# Replacements in an antibody Fv against FAD assembly factor SdhE

The target is SdhE from Candidatus Glomeribacter gigasporarum: MGFIILIMPHLFTSSLRLLELRRLRWRARRGRLENDLIFERFFSRYETALDGSDIEILRRILALSDDVLSNILLMRIHPEGEWATPEMMRMWARLRSV

The starting Fv, numbered sequentially along each chain: VH: EVQLQQSGPELVQPGASVKISCKTSGYTSTFYFMHWVKQSHGKSLEWIGGIGTLLGSTSYKQSFKDKATLTVDKSSSTAYMELNSLTSEDSAVYYCATGGFDYWGQGTLVTVSA VL: DILLTQSPAILSVSPGERVSFSCRASQSVYDLLHWFQQRINGSPRLLIEYASKLQSGIPSRFSGSGSGTDFTLTINSVESEDIADYYCQQIFLLPYTFGSGTKLEIK

The two are predicted to dock like this:
């Protein structure tokens, strides 16, 4: 019982994170082929390294319109305001590196 | 393993155009962006722009918008950069690089002689 | 555009010495900075990404540190194969920019 209890918290946390990541990957499929490809490659490359704050940042990024998102990802415009915080810019850099 | 093979050196006259190729060995969906970078003699590296390898969507540094044209041919896994209206200031080595700058071509020397 | 200033322009050291390369940005780029090695007649080679992450296949004698405006690339014990130019690159703001470079010479 004690051994199982010590292991269970880690397994439970990993399962919750995996569930949130699967939901996020589903939301990233938006029907714009180029954006969808970038996100699929991003998740394939970075999935195991994403933490809770990364997931929240991605959730906010996915609230952008397909046109704005595409222009930022394709390096045509620079993100502005709340989309250009240090944490956001690190995420944009990772998305642009795939 | 990914390798980027660029076309050979070019010796051209002022006013001409050149088209540099960058062929990806084992081209797949592993790279979405291809960057182009200029290195003039005695100067540092300068980012020219990039191109998405699926649809050919481009982004340019402002100073290169009228100088360089980036294209891709998916059937041959080859990216291209065309430089127009060449002057001596365009003499440089030109590189292609993958989206994360982790793989680079061998470089293409362009020499513009009077 | 973000200016990256590398100093000194030339470093001359003996084999086995510890050497450090400096890169200073004109504004904060956080940790969004890469380091490259370029040997004579060679292409740039990514050494360090995101200020401190060593690339696969790069010897462990290389390390990177810093954030914000001040960055350092360090070689713990210089070897003759390290003769090269070294560049920093910021990937925080478009256009992406590179530093002026530091040439490493071995005595």
């Amino acid at each position: 019982m004690g051994f199982i209890i010590l292991i269970m918290p880690h397994l439970f946390t990993s399962s919750l994170r995996l569930l949130e990541l699967r939901r996020l990957r589903w939301r990233a499929r938006r029907g714009r082929l180029e954006n969808d490809l970038i996100f699929e490659r991003f998740f394939s490359r970075y999935e195991t390294a994403l933490d809770g704050s990364d997931i929240e940042i991605l959730r906010r990024i996915l609230a952008l319109s397909d046109d704005v998102l595409s222009n930022i990802l394709l390096m045509r415009i620079h993100p502005e305001g709340e989309w250009a915080t240090p944490e956001m810019m690190r995420m944009w850099a990772r998305l642009r590196s795939v | 393993e990914v390798q980027l093979q660029q076309s050979g050196p070019e010796l051209v006259q002022p006013g001409a155009s050149v088209k540099i190729s960058c062929k990806t060995s084992g081209y797949t969906s592993t790279f979405y962006f291809m960057h182009w970078v200029k290195q003039s003699h005695g100067k540092s590296l300068e980012w020219i722009g990039g191109i998405g390898t699926l649809l050919g969507s481009t982004s340019y540094k402002q100073s290169f918008k009228d100088k360089a044209t980036l294209t891709v041919d998916k059937s041959s896994s080859t990216a291209y950069m065309e430089l127009n209206s060449l002057t001596s200031e365009d003499s440089a080595v030109y590189y292609c690089a993958t989206g994360g700058f982790d793989y680079w071509g061998q470089g293409t020397l362009v020499t513009v002689s009077a | 555009d973000i200016l990256l200033t590398q100093s000194p322009a030339i470093l001359s050291v003996s084999p086995g010495e510890r050497v450090s390369f400096s890169c200073r940005a004109s504004q904060s780029v956080y940790d969004l900075l890469h380091w490259f090695q370029q040997r004579i007649n060679g292409s740039p080679r990514l050494l360090i990404e995101y200020a401190s992450k060593l690339q696969s296949g790069i010897p462990s004698r290389f390390s990177g540190s810093g954030s914000g405006t001040d960055f350092t690339l360090t070689i713990n014990s210089v070897e003759s194969e390290d003769i090269a130019d070294y560049y920093c690159q910021q990937i925080f703001l478009l256009p992406y920019t590179f530093g002026s470079g530091t040439k490493l010479e071995i005595k």

Every structure and outcome here is a computed prediction of the interface, with no laboratory measurement behind it.

## Heavy F31→Y + heavy F33→V

In CDR-H1, heavy F31 grazes target R41, while heavy F33 lies against target I38, L74, M75 and R96. Think of this pair as a large downgrade to predicted binding. The variant has no reliable placement on the target. Valine may be too short for that largely hydrophobic patch, but the two replacements cannot be judged separately.

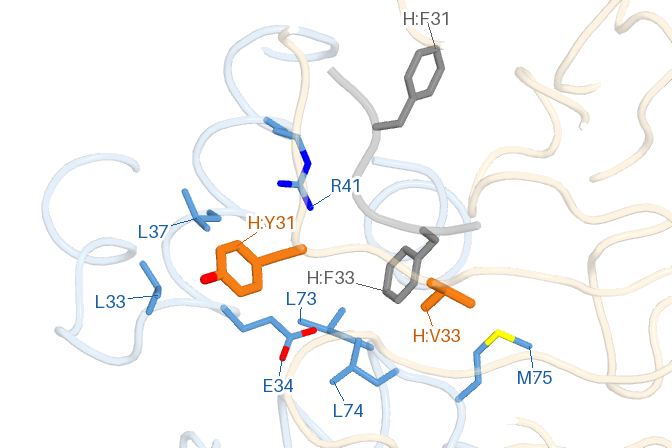
Heavy F31→Y + heavy F33→V near target R41, L74 and M75, with old side chains gray, new ones orange and target residues blue. Dashes in these pictures mark polar contacts in a single prediction; the text goes by what most predictions agree on, which may be fewer bonds.

## Light L32→W

Light L32, in CDR-L1, rests on target M89 and R90. Modelled engagement by the tryptophan variant wanes sharply, and its position becomes uncertain. The indole ring is probably too bulky for the space leucine fills against this helix.

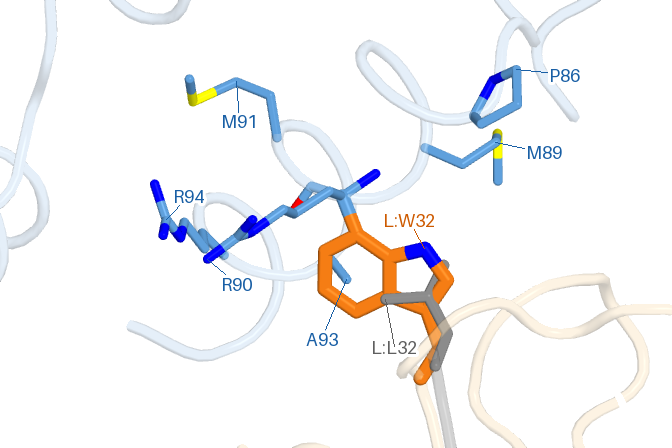
Light L32→W beside target M89, R90 and A93.

## Heavy G99→L

Heavy G99, in CDR-H3, just reaches target R96 and S97. After G99→L, the binder is predicted to bind far more loosely, with no dependable docking. There may be no room for leucine, or the loop may need glycine's backbone freedom.

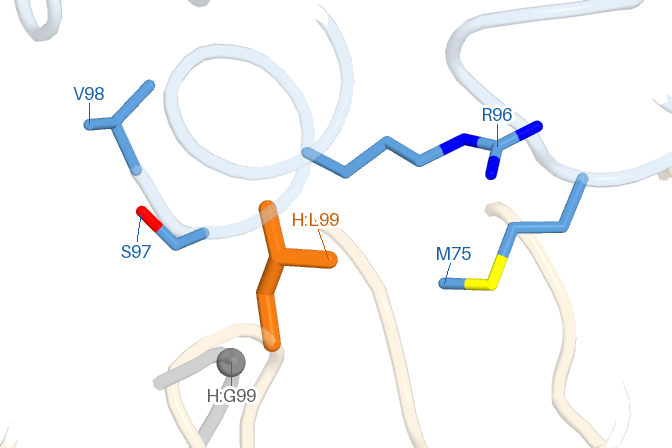
Heavy G99→L near target R96, S97 and V98.

## Light L32→D

Here aspartate replaces the leucine that meets target M89 and R90. This variant is predicted to bind much worse, and no clear complex emerges. The nearby arginine evidently does not compensate for lost hydrophobic surface. Together with the tryptophan result, this suggests that both size and nonpolar character matter here.

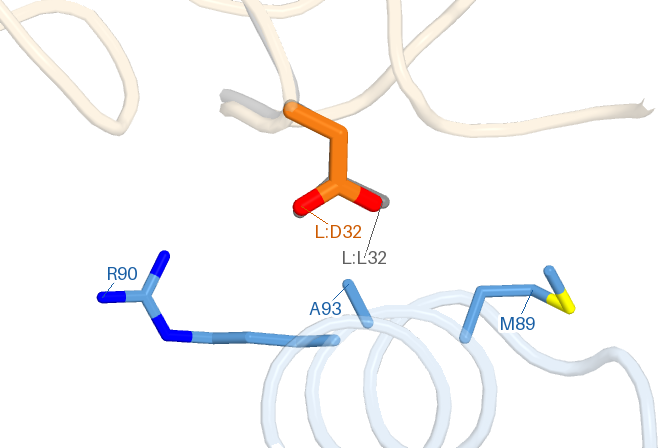
Light L32→D, overlaid on the earlier pose, with target M89, R90 and A93.

## Heavy G100→L

The backbone of heavy G100, in CDR-H3, hydrogen-bonds to that of target S97. If the binder takes on leucine here, its engagement is expected to be severely impaired. The fit becomes unresolved, plausibly because a large side chain crowds the close approach of the two backbones.

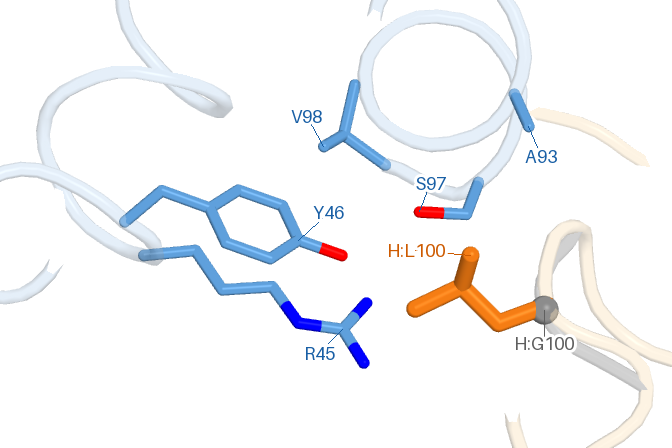
Heavy G100→L, overlaid on the earlier pose, with target R45, S97 and V98.

## Heavy S29→T + heavy S59→D

Heavy S29, in CDR-H1, brushes target R41. Heavy S59, in CDR-H2, touches target M75 and hydrogen-bonds to its backbone. With this pair, the modelled association deteriorates greatly, leaving no trustworthy arrangement. Aspartate may suit that backbone poorly, since it normally cannot donate a side-chain hydrogen bond, though threonine could also contribute.

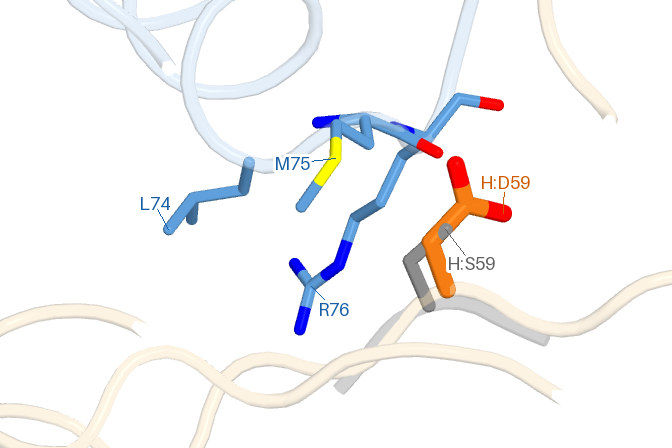
Heavy S59→D, overlaid on the earlier pose, with target L74, M75 and R76.

## Heavy T30→F + light L94→E

Heavy T30, in CDR-H1, makes a backbone hydrogen bond to target R41, and light L94, in CDR-L3, leans on target M75. Think of these replacements as a plain downgrade to predicted binding.

Heavy F30 only skims target R41, and light E94 hardly reaches target H78 and R96. Nearby contacts shift, with heavy Y32 gaining target R41 and heavy H35 losing target M75. The lost hydrogen bond, the thinner cover over the methionine, or both could be responsible.

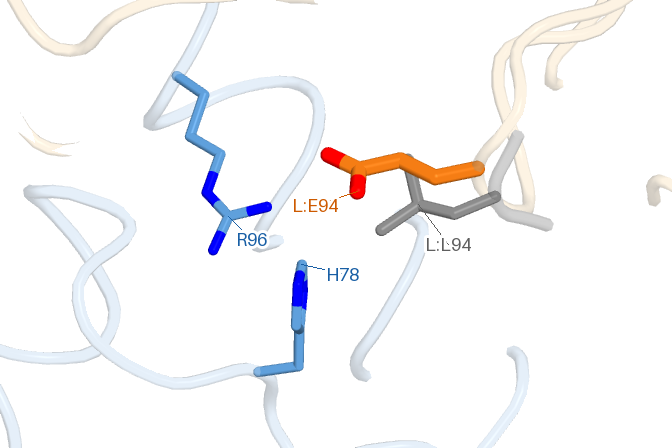
Light L94→E near target H78 and R96, with the old binder overlaid on the new pose.

## Light L93→F

Light L93, in CDR-L3, sits against target H78. Predicted engagement by the phenylalanine variant intensifies, and it becomes the running best.

The new ring makes only faint contact with target H78. However, light F92 now touches that histidine and forms a backbone hydrogen bond to it, while heavy F33 gains a backbone pairing with target V98. The benefit therefore seems indirect, perhaps through a better-seated loop.

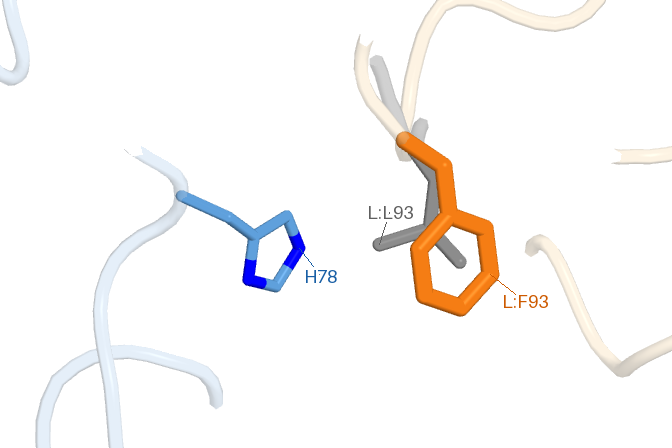
Light L93→F beside target H78.

## Heavy S57→T

Heavy S57, in CDR-H2, hydrogen-bonds to target E34 and touches target L74. After S57→T, the binder is predicted to bind as before, so the running best keeps serine.

Threonine retains both interactions and adds target R76, while heavy F33 loses target I38, R96 and its backbone bond to V98. The conserved hydroxyl fits the preserved hydrogen bond, and the other shifts may offset each other.

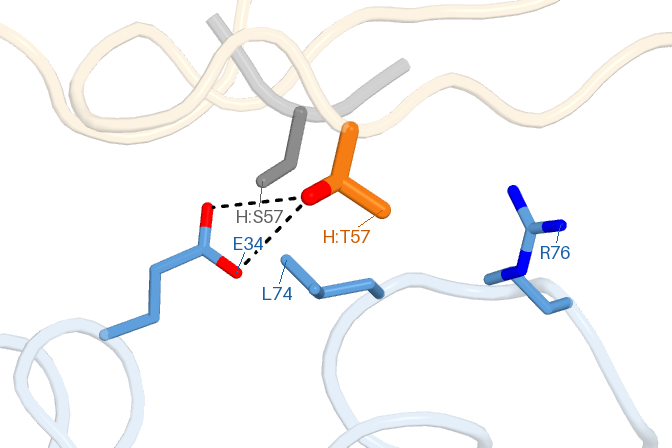
Heavy S57→T with target E34, L74 and R76.

## Light Y50→D

In the running best, light Y50 of CDR-L2 covers target R90 and A93. The aspartate variant is predicted to bind about equally and is not kept. The new residue has no lasting contact with the target, which suggests that the ring contributes little here.

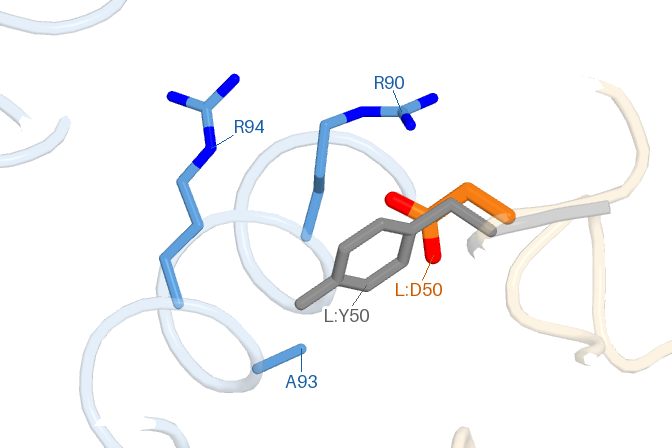
Light Y50→D near target R90, A93 and R94.

## Heavy T58→E

Heavy T58, in CDR-H2, makes a backbone hydrogen bond to target R76. If the binder takes on glutamate, its predicted engagement is preserved, and the running best stands.

The bond survives, as suits an interaction made through the main chain, and no salt bridge appears. Heavy S59 switches its hydrogen bond from the backbone of target M75 to that of L74.

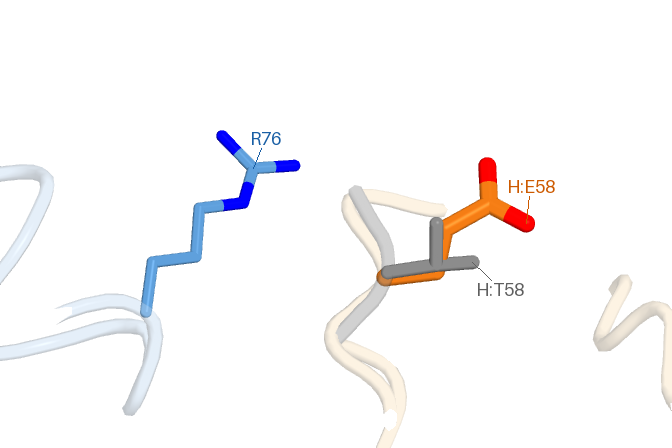
Heavy T58→E beside target R76.

## Heavy S59→V + heavy D102→K

Heavy S59 touches target M75 and bonds to its backbone, while heavy D102, in CDR-H3, lies at the fringe of target R45. With this pair, the computed association deteriorates drastically, and no credible binding mode remains.

Valine removes a hydroxyl, and lysine brings positive charge near an arginine. Both variants lacking heavy S59 fare badly, which hints at its importance, but each carries a second replacement.

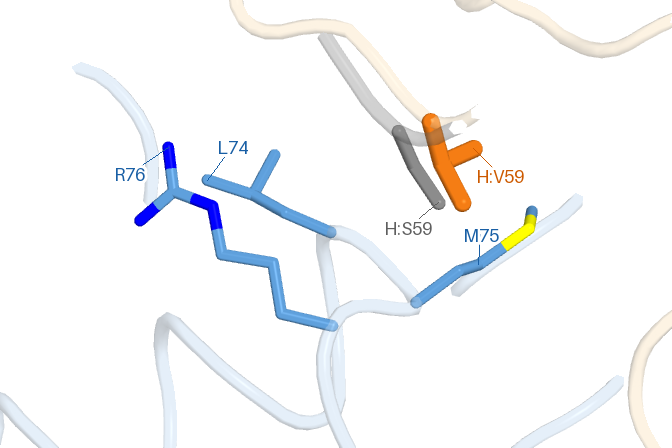
Heavy S59→V with target L74, M75 and R76.

## Heavy G100→S

In the running best, heavy G100 makes only glancing contact with target S97. Think of serine as neutral for predicted binding; it is not carried forward.

It grazes target R45 and S97, while light Y50 loses target R90. Given the earlier leucine result, this position appears to accept a small side chain but not a bulky one.

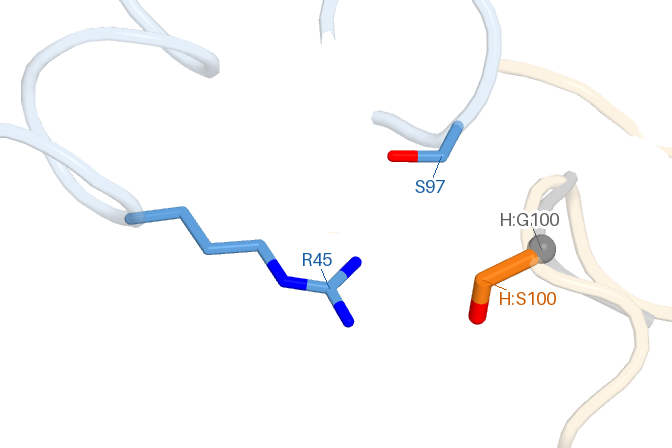
Heavy G100→S near target R45 and S97.

## Heavy S29→Q

Heavy S29 sits at the edge of target R41. Modelled engagement by the glutamine variant persists about unchanged, and serine stays. Glutamine's contact is just as marginal, suggesting a peripheral position with room to spare.

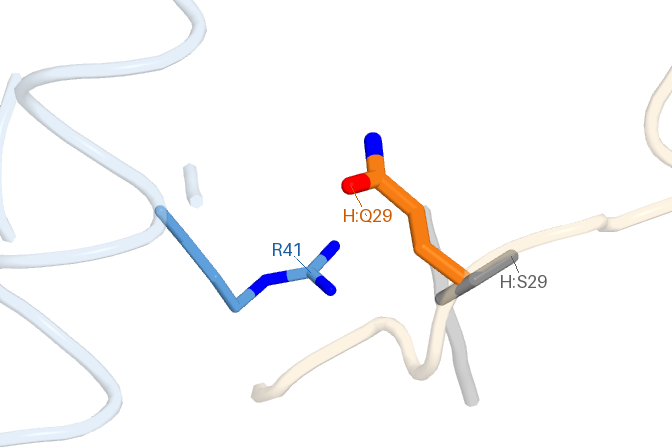
Heavy S29→Q beside target R41.

## Heavy F33→L

Heavy F33 contacts target I38, L74, M75, R96 and V98, also bonding to the V98 backbone. After F33→L, the binder is expected to bind much as before, and the running best is unchanged.

Leucine keeps only target M75 and R96. Heavy S57 and light F92 lose their hydrogen bonds, but heavy W47 reaches target M75 and light Y96 bonds to target R96. Such gains may compensate. The ring seems dispensable, although the earlier paired valine variant cautions against going smaller.

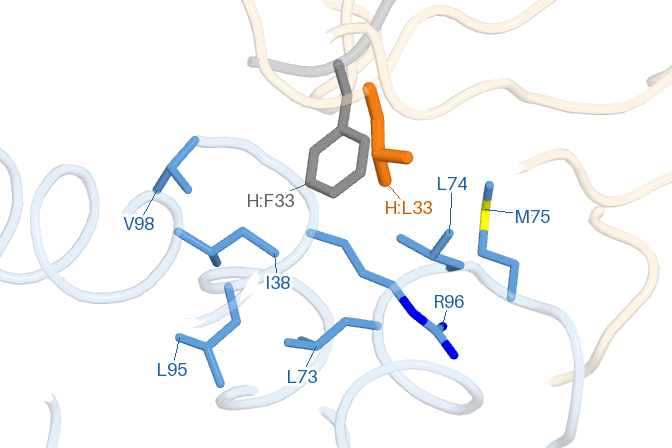
Heavy F33→L with target I38, L74, M75 and R96.

## Light Y30→G

Light Y30, in CDR-L1, rests on target P86. The glycine variant is predicted to bind better and becomes the running best, retaining light L93→F. Glycine makes no persistent target contact, so the contacts do not explain the gain. Reduced crowding or a freer loop is possible.

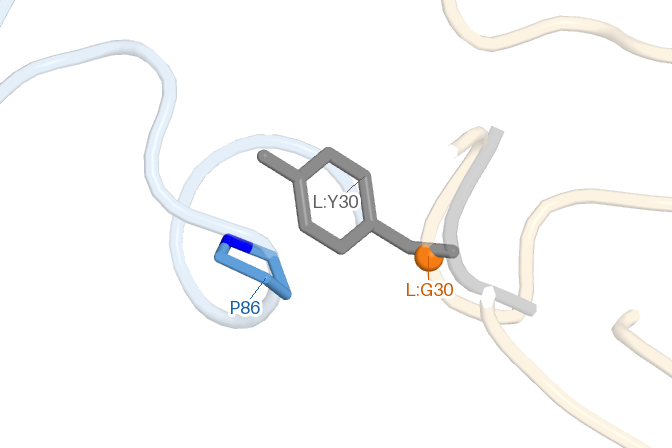
Light Y30→G near target P86.

## Heavy S57→G + light L94→Y

Heavy S57 bonds to target E34 and touches L74, while light L94 lies against target M75. If the binder takes on both replacements, its predicted engagement is enhanced, and the pair joins the running best.

Heavy G57 gives up the hydrogen bond and only brushes target L74 and R76. Light Y94 keeps target M75, adds H78 and hydrogen-bonds to R96. Heavy Y32 gains target L73 and R96, and heavy W47 gains target M75, while heavy H35 loses that methionine and heavy S59 its bond to the M75 backbone. Tyrosine's ring and hydroxyl suit this mixed nonpolar and polar site, but neither replacement can be credited alone.

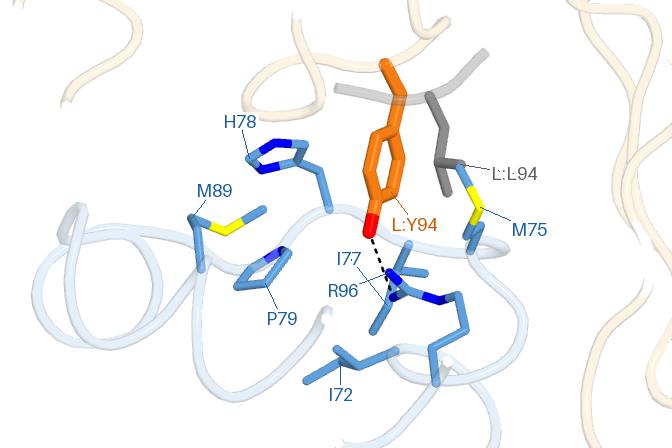
Light L94→Y with target M75, H78 and R96.

## The resulting design

The overall best carries heavy S57→G + light Y30→G + light L93→F + light L94→Y. Its interface is confidently modelled, and it is predicted to bind far better than the start.

Its sequence is: VH: EVQLQQSGPELVQPGASVKISCKTSGYTSTFYFMHWVKQSHGKSLEWIGGIGTLLGGTSYKQSFKDKATLTVDKSSSTAYMELNSLTSEDSAVYYCATGGFDYWGQGTLVTVSA VL: DILLTQSPAILSVSPGERVSFSCRASQSVGDLLHWFQQRINGSPRLLIEYASKLQSGIPSRFSGSGSGTDFTLTINSVESEDIADYYCQQIFFYPYTFGSGTKLEIK

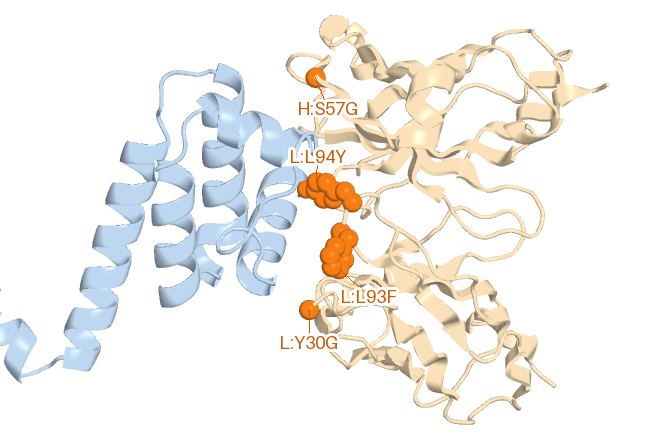
The whole final complex, with the target pale blue, the binder pale orange and side chains that differ from the start as orange spheres.

## What SdhE wants from a binder

The predictions favor hydrophobic and aromatic cover around target L74 and M75, supplied by heavy Y32, F33 and W47 and light Y94 and Y96. Heavy position 33 also accepts leucine. The two light tyrosines hydrogen-bond to target R96, and heavy L54 and L55 lie along the target helix at E34.

Near target P86, M89 and R90, the favored arrangement is a leucine at light 32, flanked by light F92 and a salt bridge from light D31 to target R90. Glycine is preferred over tyrosine at light 30, and phenylalanine over leucine at light 93. Hydrogen bonds tie heavy T30 to target R41, heavy Y32 to V98, heavy T58 to R76, heavy S59 to L74 and light F92 to H78.

The predictions argue against leucine at heavy 99 or 100, where small residues fit, and against tryptophan or aspartate at light 32. Less certainly, because the evidence comes from pairs, they discourage replacing heavy S59 or T30, valine at heavy 33 and glutamate at light 94. No variant that introduces an acidic residue improves predicted binding, despite the target's many arginines.